User: The target is a DUF6922 domain-containing protein from Bacteroidota: MKNKDENSKKDIQEEKLSPDISLLRSAVFWDTDINKIDWQKQKRAVIQRVFERGNDFERDVITHFYGSETINRILNEL

The starting antibody Fv, numbered sequentially along each chain, is: VH: EVQLVESGGGLVQPGGSLRLSCAASGFTLNDYYMHWVRQAPGKGLEWVAVVLVILGLTNYADSVKGRFTISADTSKNTAYLQMNSLRAEDTAVYYCSRRERYSDVELDYWGQGTLVTVSS VL: DIQMTQSPSSLSASVGDRVTITCRASQDIGDNLAWYQQKPGKAPKLLIYSASTLQSGVPSRFSGSRSGTDFTLTISSLQPEDFATYYCQQHWYQDRVYTFGQGTKVEIK

Advisor: All structures and effects discussed here are a model's predictions, plausible but not checked by measurement.

User: What does heavy-chain leucine 55 to proline do?

Advisor: Predicted affinity is lower. Proline could restrict this CDR-H2 loop, but neither version settles reliably on the target, so no contact explains the drop. The starting design remains the current lead.

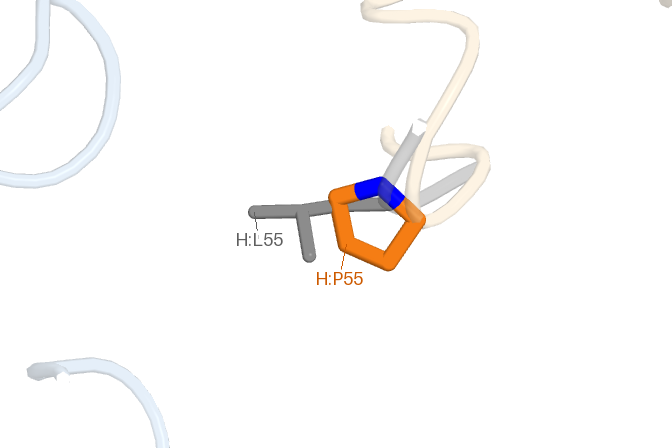
Heavy-chain leucine 55 to proline, with the old binder overlaid on the new pose and no target residue near enough to draw; close-ups show old side chains in gray, new ones in orange and target residues in blue. Dashes in these pictures mark polar contacts in a single prediction; the text counts only contacts that most of the models share.

User: And heavy-chain glycine 56 to aspartate?

Advisor: Predicted affinity is about the same. This adds a negative charge to CDR-H2, but the binder's placement stays uncertain. Gly56 is retained.

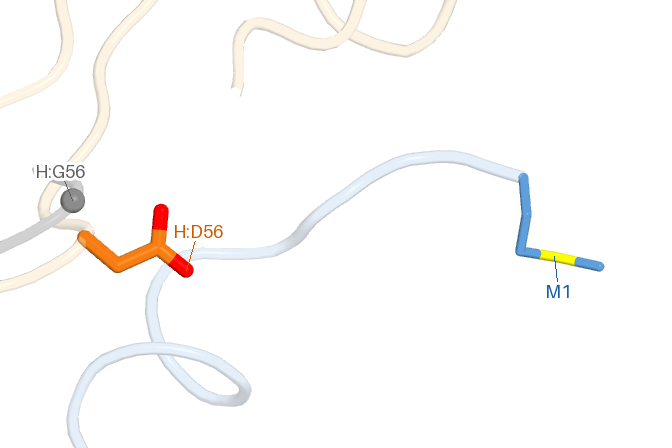
Heavy-chain glycine 56 to aspartate, with target Met1.

User: What about heavy-chain tyrosine 102 to tryptophan with light-chain tyrosine 93 to histidine?

Advisor: The pair leaves predicted binding essentially unchanged. One ring grows in CDR-H3 and another shrinks in CDR-L3, with no dependable interface emerging. Neither edit is kept.

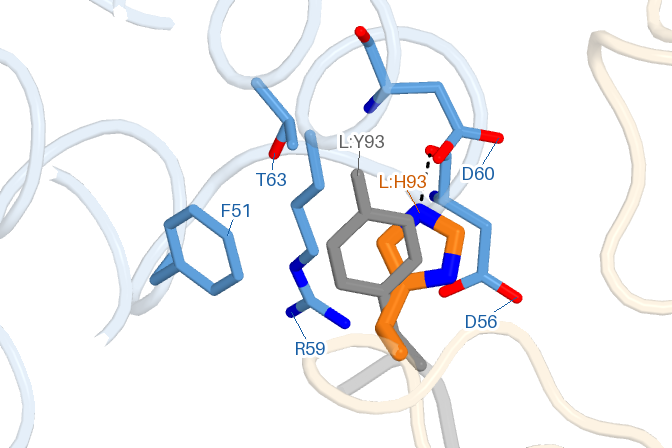
Light-chain tyrosine 93 to histidine, with target Phe51, Asp56, Arg59, Asp60 and Thr63.

User: How about heavy-chain leucine 55 to threonine, heavy-chain arginine 99 to tyrosine and light-chain arginine 96 to lysine?

Advisor: Together they are predicted to impair binding, and all are dropped. CDR-H2 loses hydrophobic surface, CDR-H3 loses a charge and CDR-L3 changes its basic group. With the pose unresolved, no single edit can be blamed.

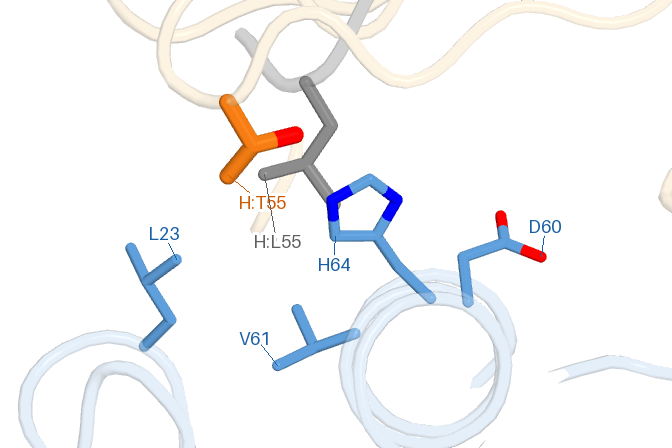
Heavy-chain leucine 55 to threonine, with target Leu23, Asp60, Val61 and His64.

User: What happens with heavy-chain threonine 58 to valine?

Advisor: Predicted affinity hardly moves. Replacing a hydroxyl with a methyl in CDR-H2 leaves the docking uncertain, and the current lead stands.

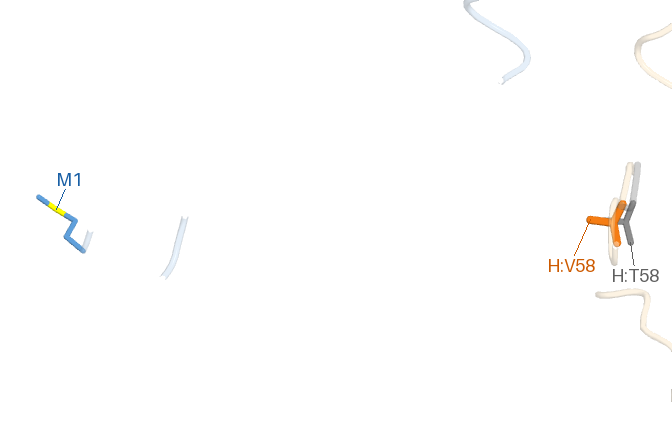
Heavy-chain threonine 58 to valine, with target Met1.

User: And heavy-chain arginine 101 to lysine?

Advisor: It makes no appreciable difference to predicted binding. CDR-H3 keeps its positive charge, and there are still no trustworthy contacts to compare. Arg101 stays.

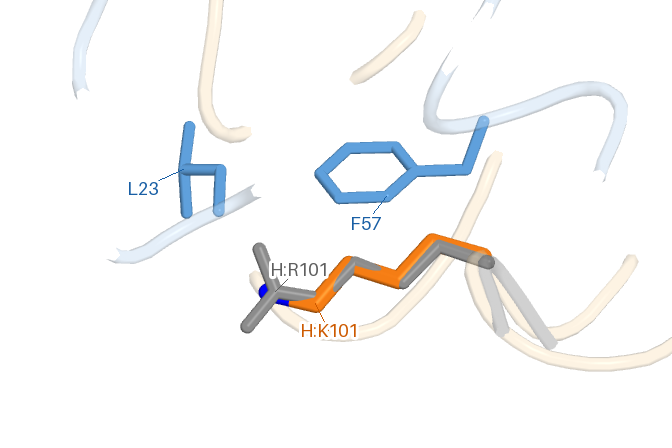
Heavy-chain arginine 101 to lysine, with target Leu23 and Phe57.

User: What about heavy-chain leucine 55 to isoleucine with light-chain tyrosine 93 to arginine?

Advisor: This design has lower predicted affinity and is set aside. Its pose is too uncertain to say why. Every design replacing heavy-chain Leu55 so far has fared worse, hinting that leucine's shape matters, though only proline was tested alone.

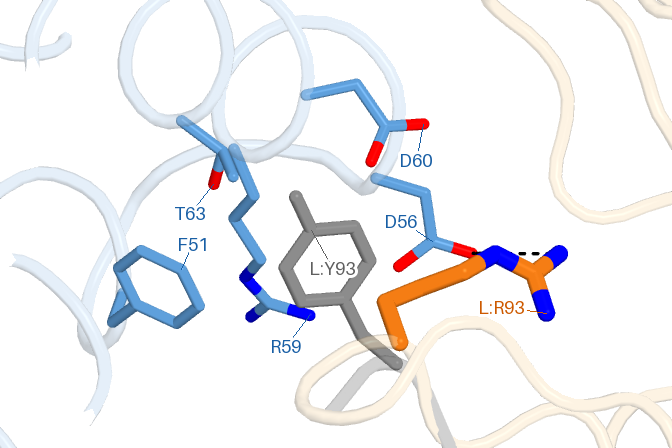
Light-chain tyrosine 93 to arginine, with target Phe51, Asp56, Arg59, Asp60 and Thr63.

User: How does heavy-chain tyrosine 33 to glycine fare?

Advisor: It is predicted to impair binding, so Tyr33 stays. Glycine removes an aromatic ring and a hydroxyl from CDR-H1 and may loosen the loop, but neither model is reliable enough to identify a lost contact.

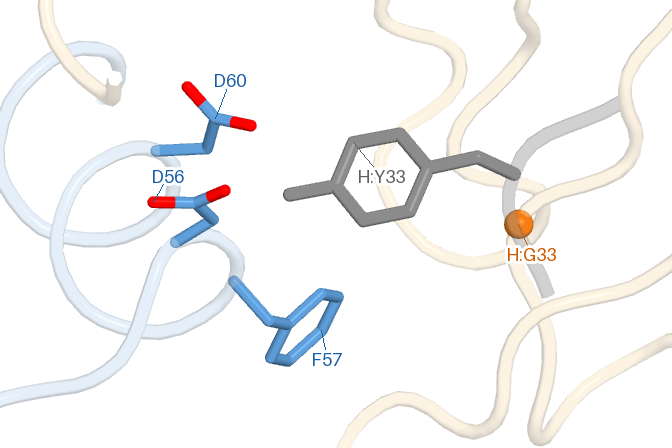
Heavy-chain tyrosine 33 to glycine, with target Asp56, Phe57 and Asp60.

User: And light-chain tyrosine 93 to tryptophan?

Advisor: Predicted affinity is higher, and this becomes the current lead. Where the tyrosine version had no clear placement, Trp93 lies against target Phe51, Asp56, Arg59, Asp60 and Thr63. It hydrogen-bonds to Asp60 and the backbone of Asp56.

Tryptophan's broad ring system, with its NH donor, probably suits this partly aromatic, partly charged helical surface. Histidine and arginine offer donors but less hydrophobic area, although both were tested alongside other edits.

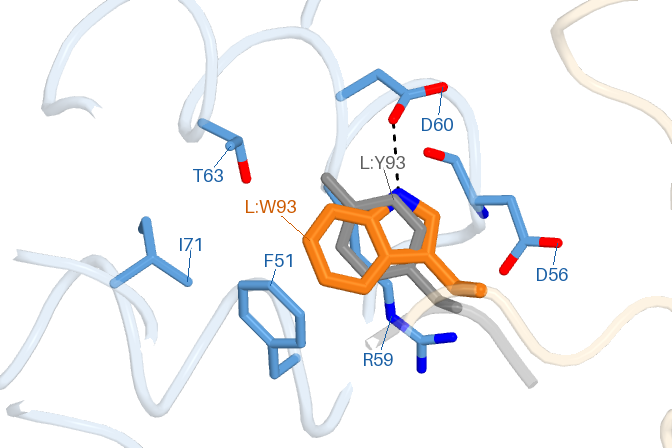
Light-chain tyrosine 93 to tryptophan, with target Phe51, Asp56, Arg59, Asp60, Thr63 and Ile71.

User: What do heavy-chain threonine 28 to serine and light-chain glutamine 94 to tyrosine do?

Advisor: The combination is predicted to improve binding, and both enter the current lead. In CDR-L3, Gln94 made no consistent contact, whereas Tyr94 rests against target Phe51 and Leu75. Its neighbor Trp93 loses its packing against target Asp60 and Thr63. Heavy-chain position 28, in CDR-H1, engages the target in neither form.

Covering a hydrophobic patch with an aromatic ring is a plausible explanation, but the edits were not tested separately.

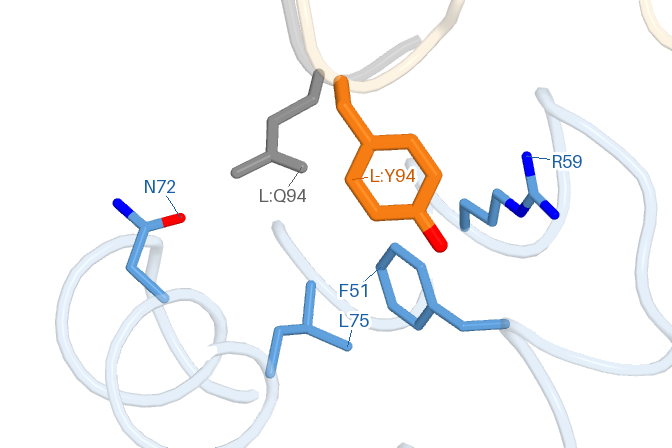
Light-chain glutamine 94 to tyrosine, with target Phe51, Arg59, Asn72 and Leu75.

User: What about heavy-chain threonine 58 to valine with heavy-chain glutamate 100 to aspartate?

Advisor: Predicted affinity is higher, so both are carried forward. The contacts do not explain it: neither position holds onto the target before or after. Heavy-chain Tyr102 even loses its hydrogen bond to the backbone of target Leu23 and its packing with target Phe57. The shorter acid might alter the shape of CDR-H3, but that is conjecture.

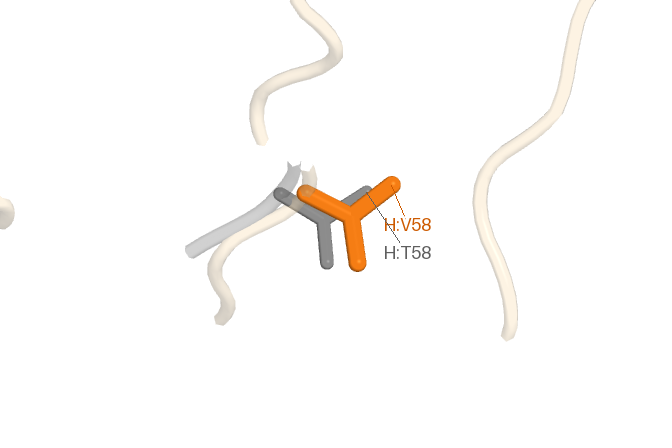
Heavy-chain threonine 58 to valine, with no target residue near enough to draw.

User: And heavy-chain leucine 57 to methionine?

Advisor: This edit is predicted to improve binding and joins the current lead. Leu57, in CDR-H2, sat against target Asp60 and His64. Methionine keeps these contacts and also reaches target Thr63. Its longer, unbranched side chain likely follows the helix surface more closely.

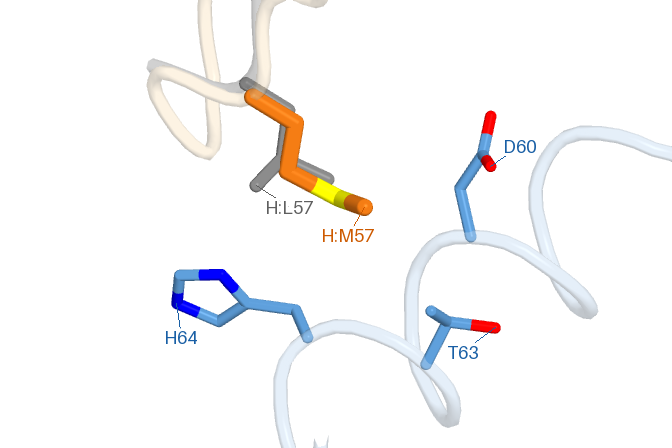
Heavy-chain leucine 57 to methionine, with target Asp60, Thr63 and His64.

User: How about heavy-chain leucine 52 to isoleucine, heavy-chain serine 103 to threonine and light-chain aspartate 95 to serine?

Advisor: With these, predicted affinity is higher, and the current lead takes all of them. Ile52, in CDR-H2, meets target Phe57 and Asp60 just as leucine did. The other edited positions, in CDR-H3 and CDR-L3, have no lasting target contact either way.

The new contacts appear elsewhere: heavy-chain Tyr33 now presses against target Phe57, and heavy-chain Leu55 against Phe57 and Asp60. The loops may sit more snugly, and removing an acid may ease repulsion from an acidic surface, but no edit can be credited alone.

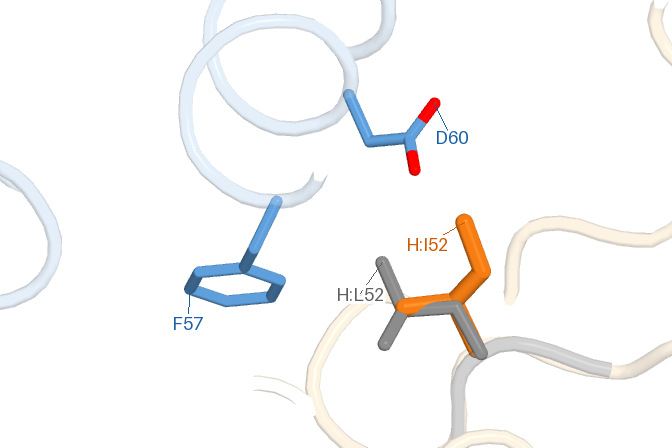
Heavy-chain leucine 52 to isoleucine, with target Phe57 and Asp60.

User: What does light-chain histidine 91 to tyrosine do?

Advisor: Predicted binding is much the same. Either ring at this CDR-L3 position only grazes target Asp56, so the added size apparently finds little to engage. His91 stays.

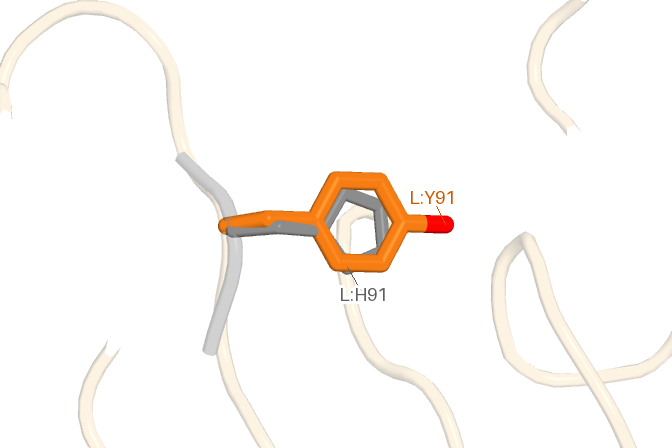
Light-chain histidine 91 to tyrosine, with no target residue near enough to draw.

User: And light-chain asparagine 32 to aspartate?

Advisor: There is no clear change in predicted affinity. Neither the amide nor the acid in CDR-L1 maintains contact with the target, which may be why the charge matters little. The edit is not kept.

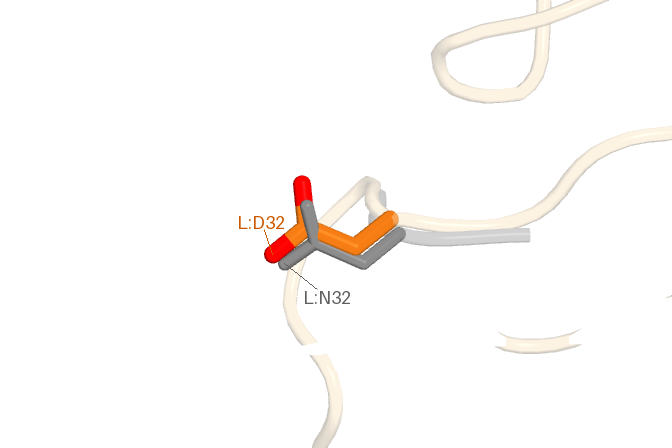
Light-chain asparagine 32 to aspartate, with no target residue near enough to draw.

User: What about heavy-chain methionine 57 to leucine?

Advisor: The reversal is predicted to impair binding. Methionine spans target Asp60, Thr63 and His64, while leucine now reaches only His64. This agrees with the earlier comparison and supports the idea that reach and flexibility matter here. The current lead keeps Met57.

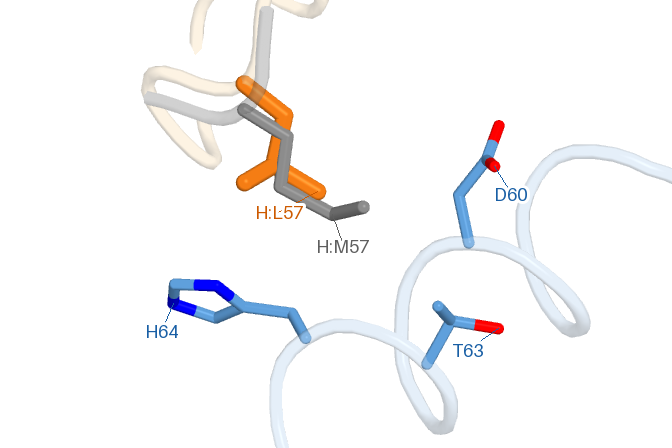
Heavy-chain methionine 57 to leucine, with target Asp60, Thr63 and His64.

User: And heavy-chain valine 58 to threonine?

Advisor: Predicted affinity stays about level, and Val58 remains. Neither residue contacts the target consistently. Since this swap is neutral in both directions, heavy-chain Asp100 is the likelier source of the gain when the two edits came together, though it was never tested alone.

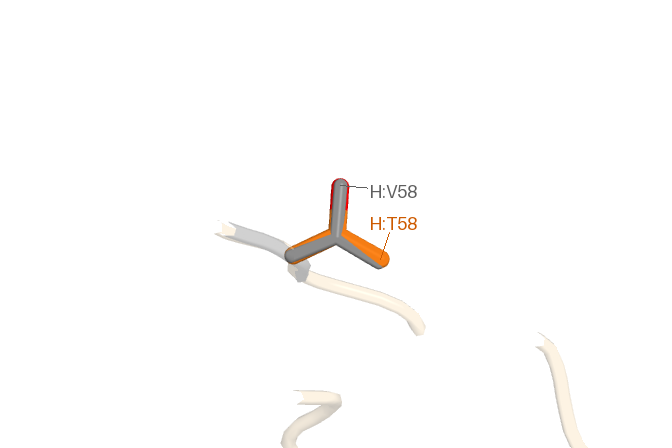
Heavy-chain valine 58 to threonine, with no target residue near enough to draw.

User: Which design is best overall?

Advisor: The current lead, whose predicted affinity is far higher than the starting design's and whose interface is modelled with confidence. It carries heavy-chain Ser28, Ile52, Met57, Val58, Asp100 and Thr103, plus light-chain Trp93, Tyr94 and Ser95.

Its sequence is: VH: EVQLVESGGGLVQPGGSLRLSCAASGFSLNDYYMHWVRQAPGKGLEWVAVVIVILGMVNYADSVKGRFTISADTSKNTAYLQMNSLRAEDTAVYYCSRRDRYTDVELDYWGQGTLVTVSS VL: DIQMTQSPSSLSASVGDRVTITCRASQDIGDNLAWYQQKPGKAPKLLIYSASTLQSGVPSRFSGSRSGTDFTLTISSLQPEDFATYYCQQHWWYSRVYTFGQGTKVEIK

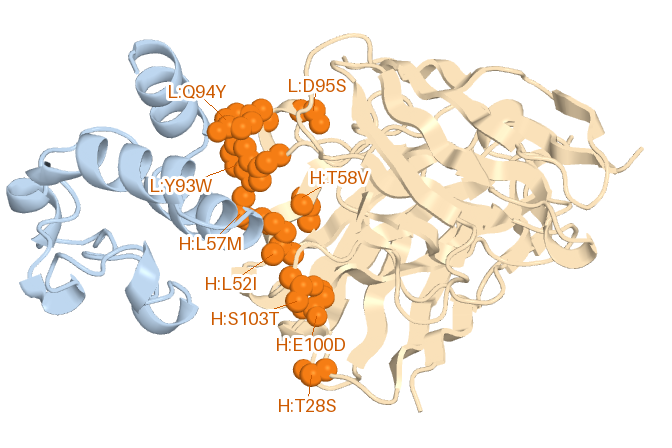
The whole final complex, with the target in pale blue, the binder in pale orange and side chains that differ from the start as orange spheres.

User: What does this target want from a binder?

Advisor: The predictions favor hydrophobic cover along the target's helical surface from Asp56 to His64, with polar partners for its acids.

Target Phe57 is surrounded by heavy-chain Tyr33, Ile52, Ile54, Leu55 and Arg101. Leu55 also meets target Asp60, Val61 and His64, and its backbone hydrogen-bonds to His64. Beside it, heavy-chain position 57 favors long, flexible methionine, extending across target Asp60, Thr63 and His64.

Light-chain positions 93 and 94 suit large aromatics. Trp93 covers target Phe51, Asp56, Arg59 and Asp60, while Tyr94 bridges Phe51 and Leu75.

Target Asp60 accepts hydrogen bonds from heavy-chain Tyr33 and light-chain Trp93 and forms a salt bridge with light-chain Arg96. Target Asp56 pairs with heavy-chain Arg99. These contacts argue for keeping both arginines, though neither was edited alone.

The predictions disfavor glycine at heavy-chain 33, leucine at heavy-chain 57 and proline at heavy-chain 55, and more tentatively any replacement of Leu55. They offer little reward for the swaps tried at heavy-chain 58 or light-chain 32 and 91, which have little or no contact with the target.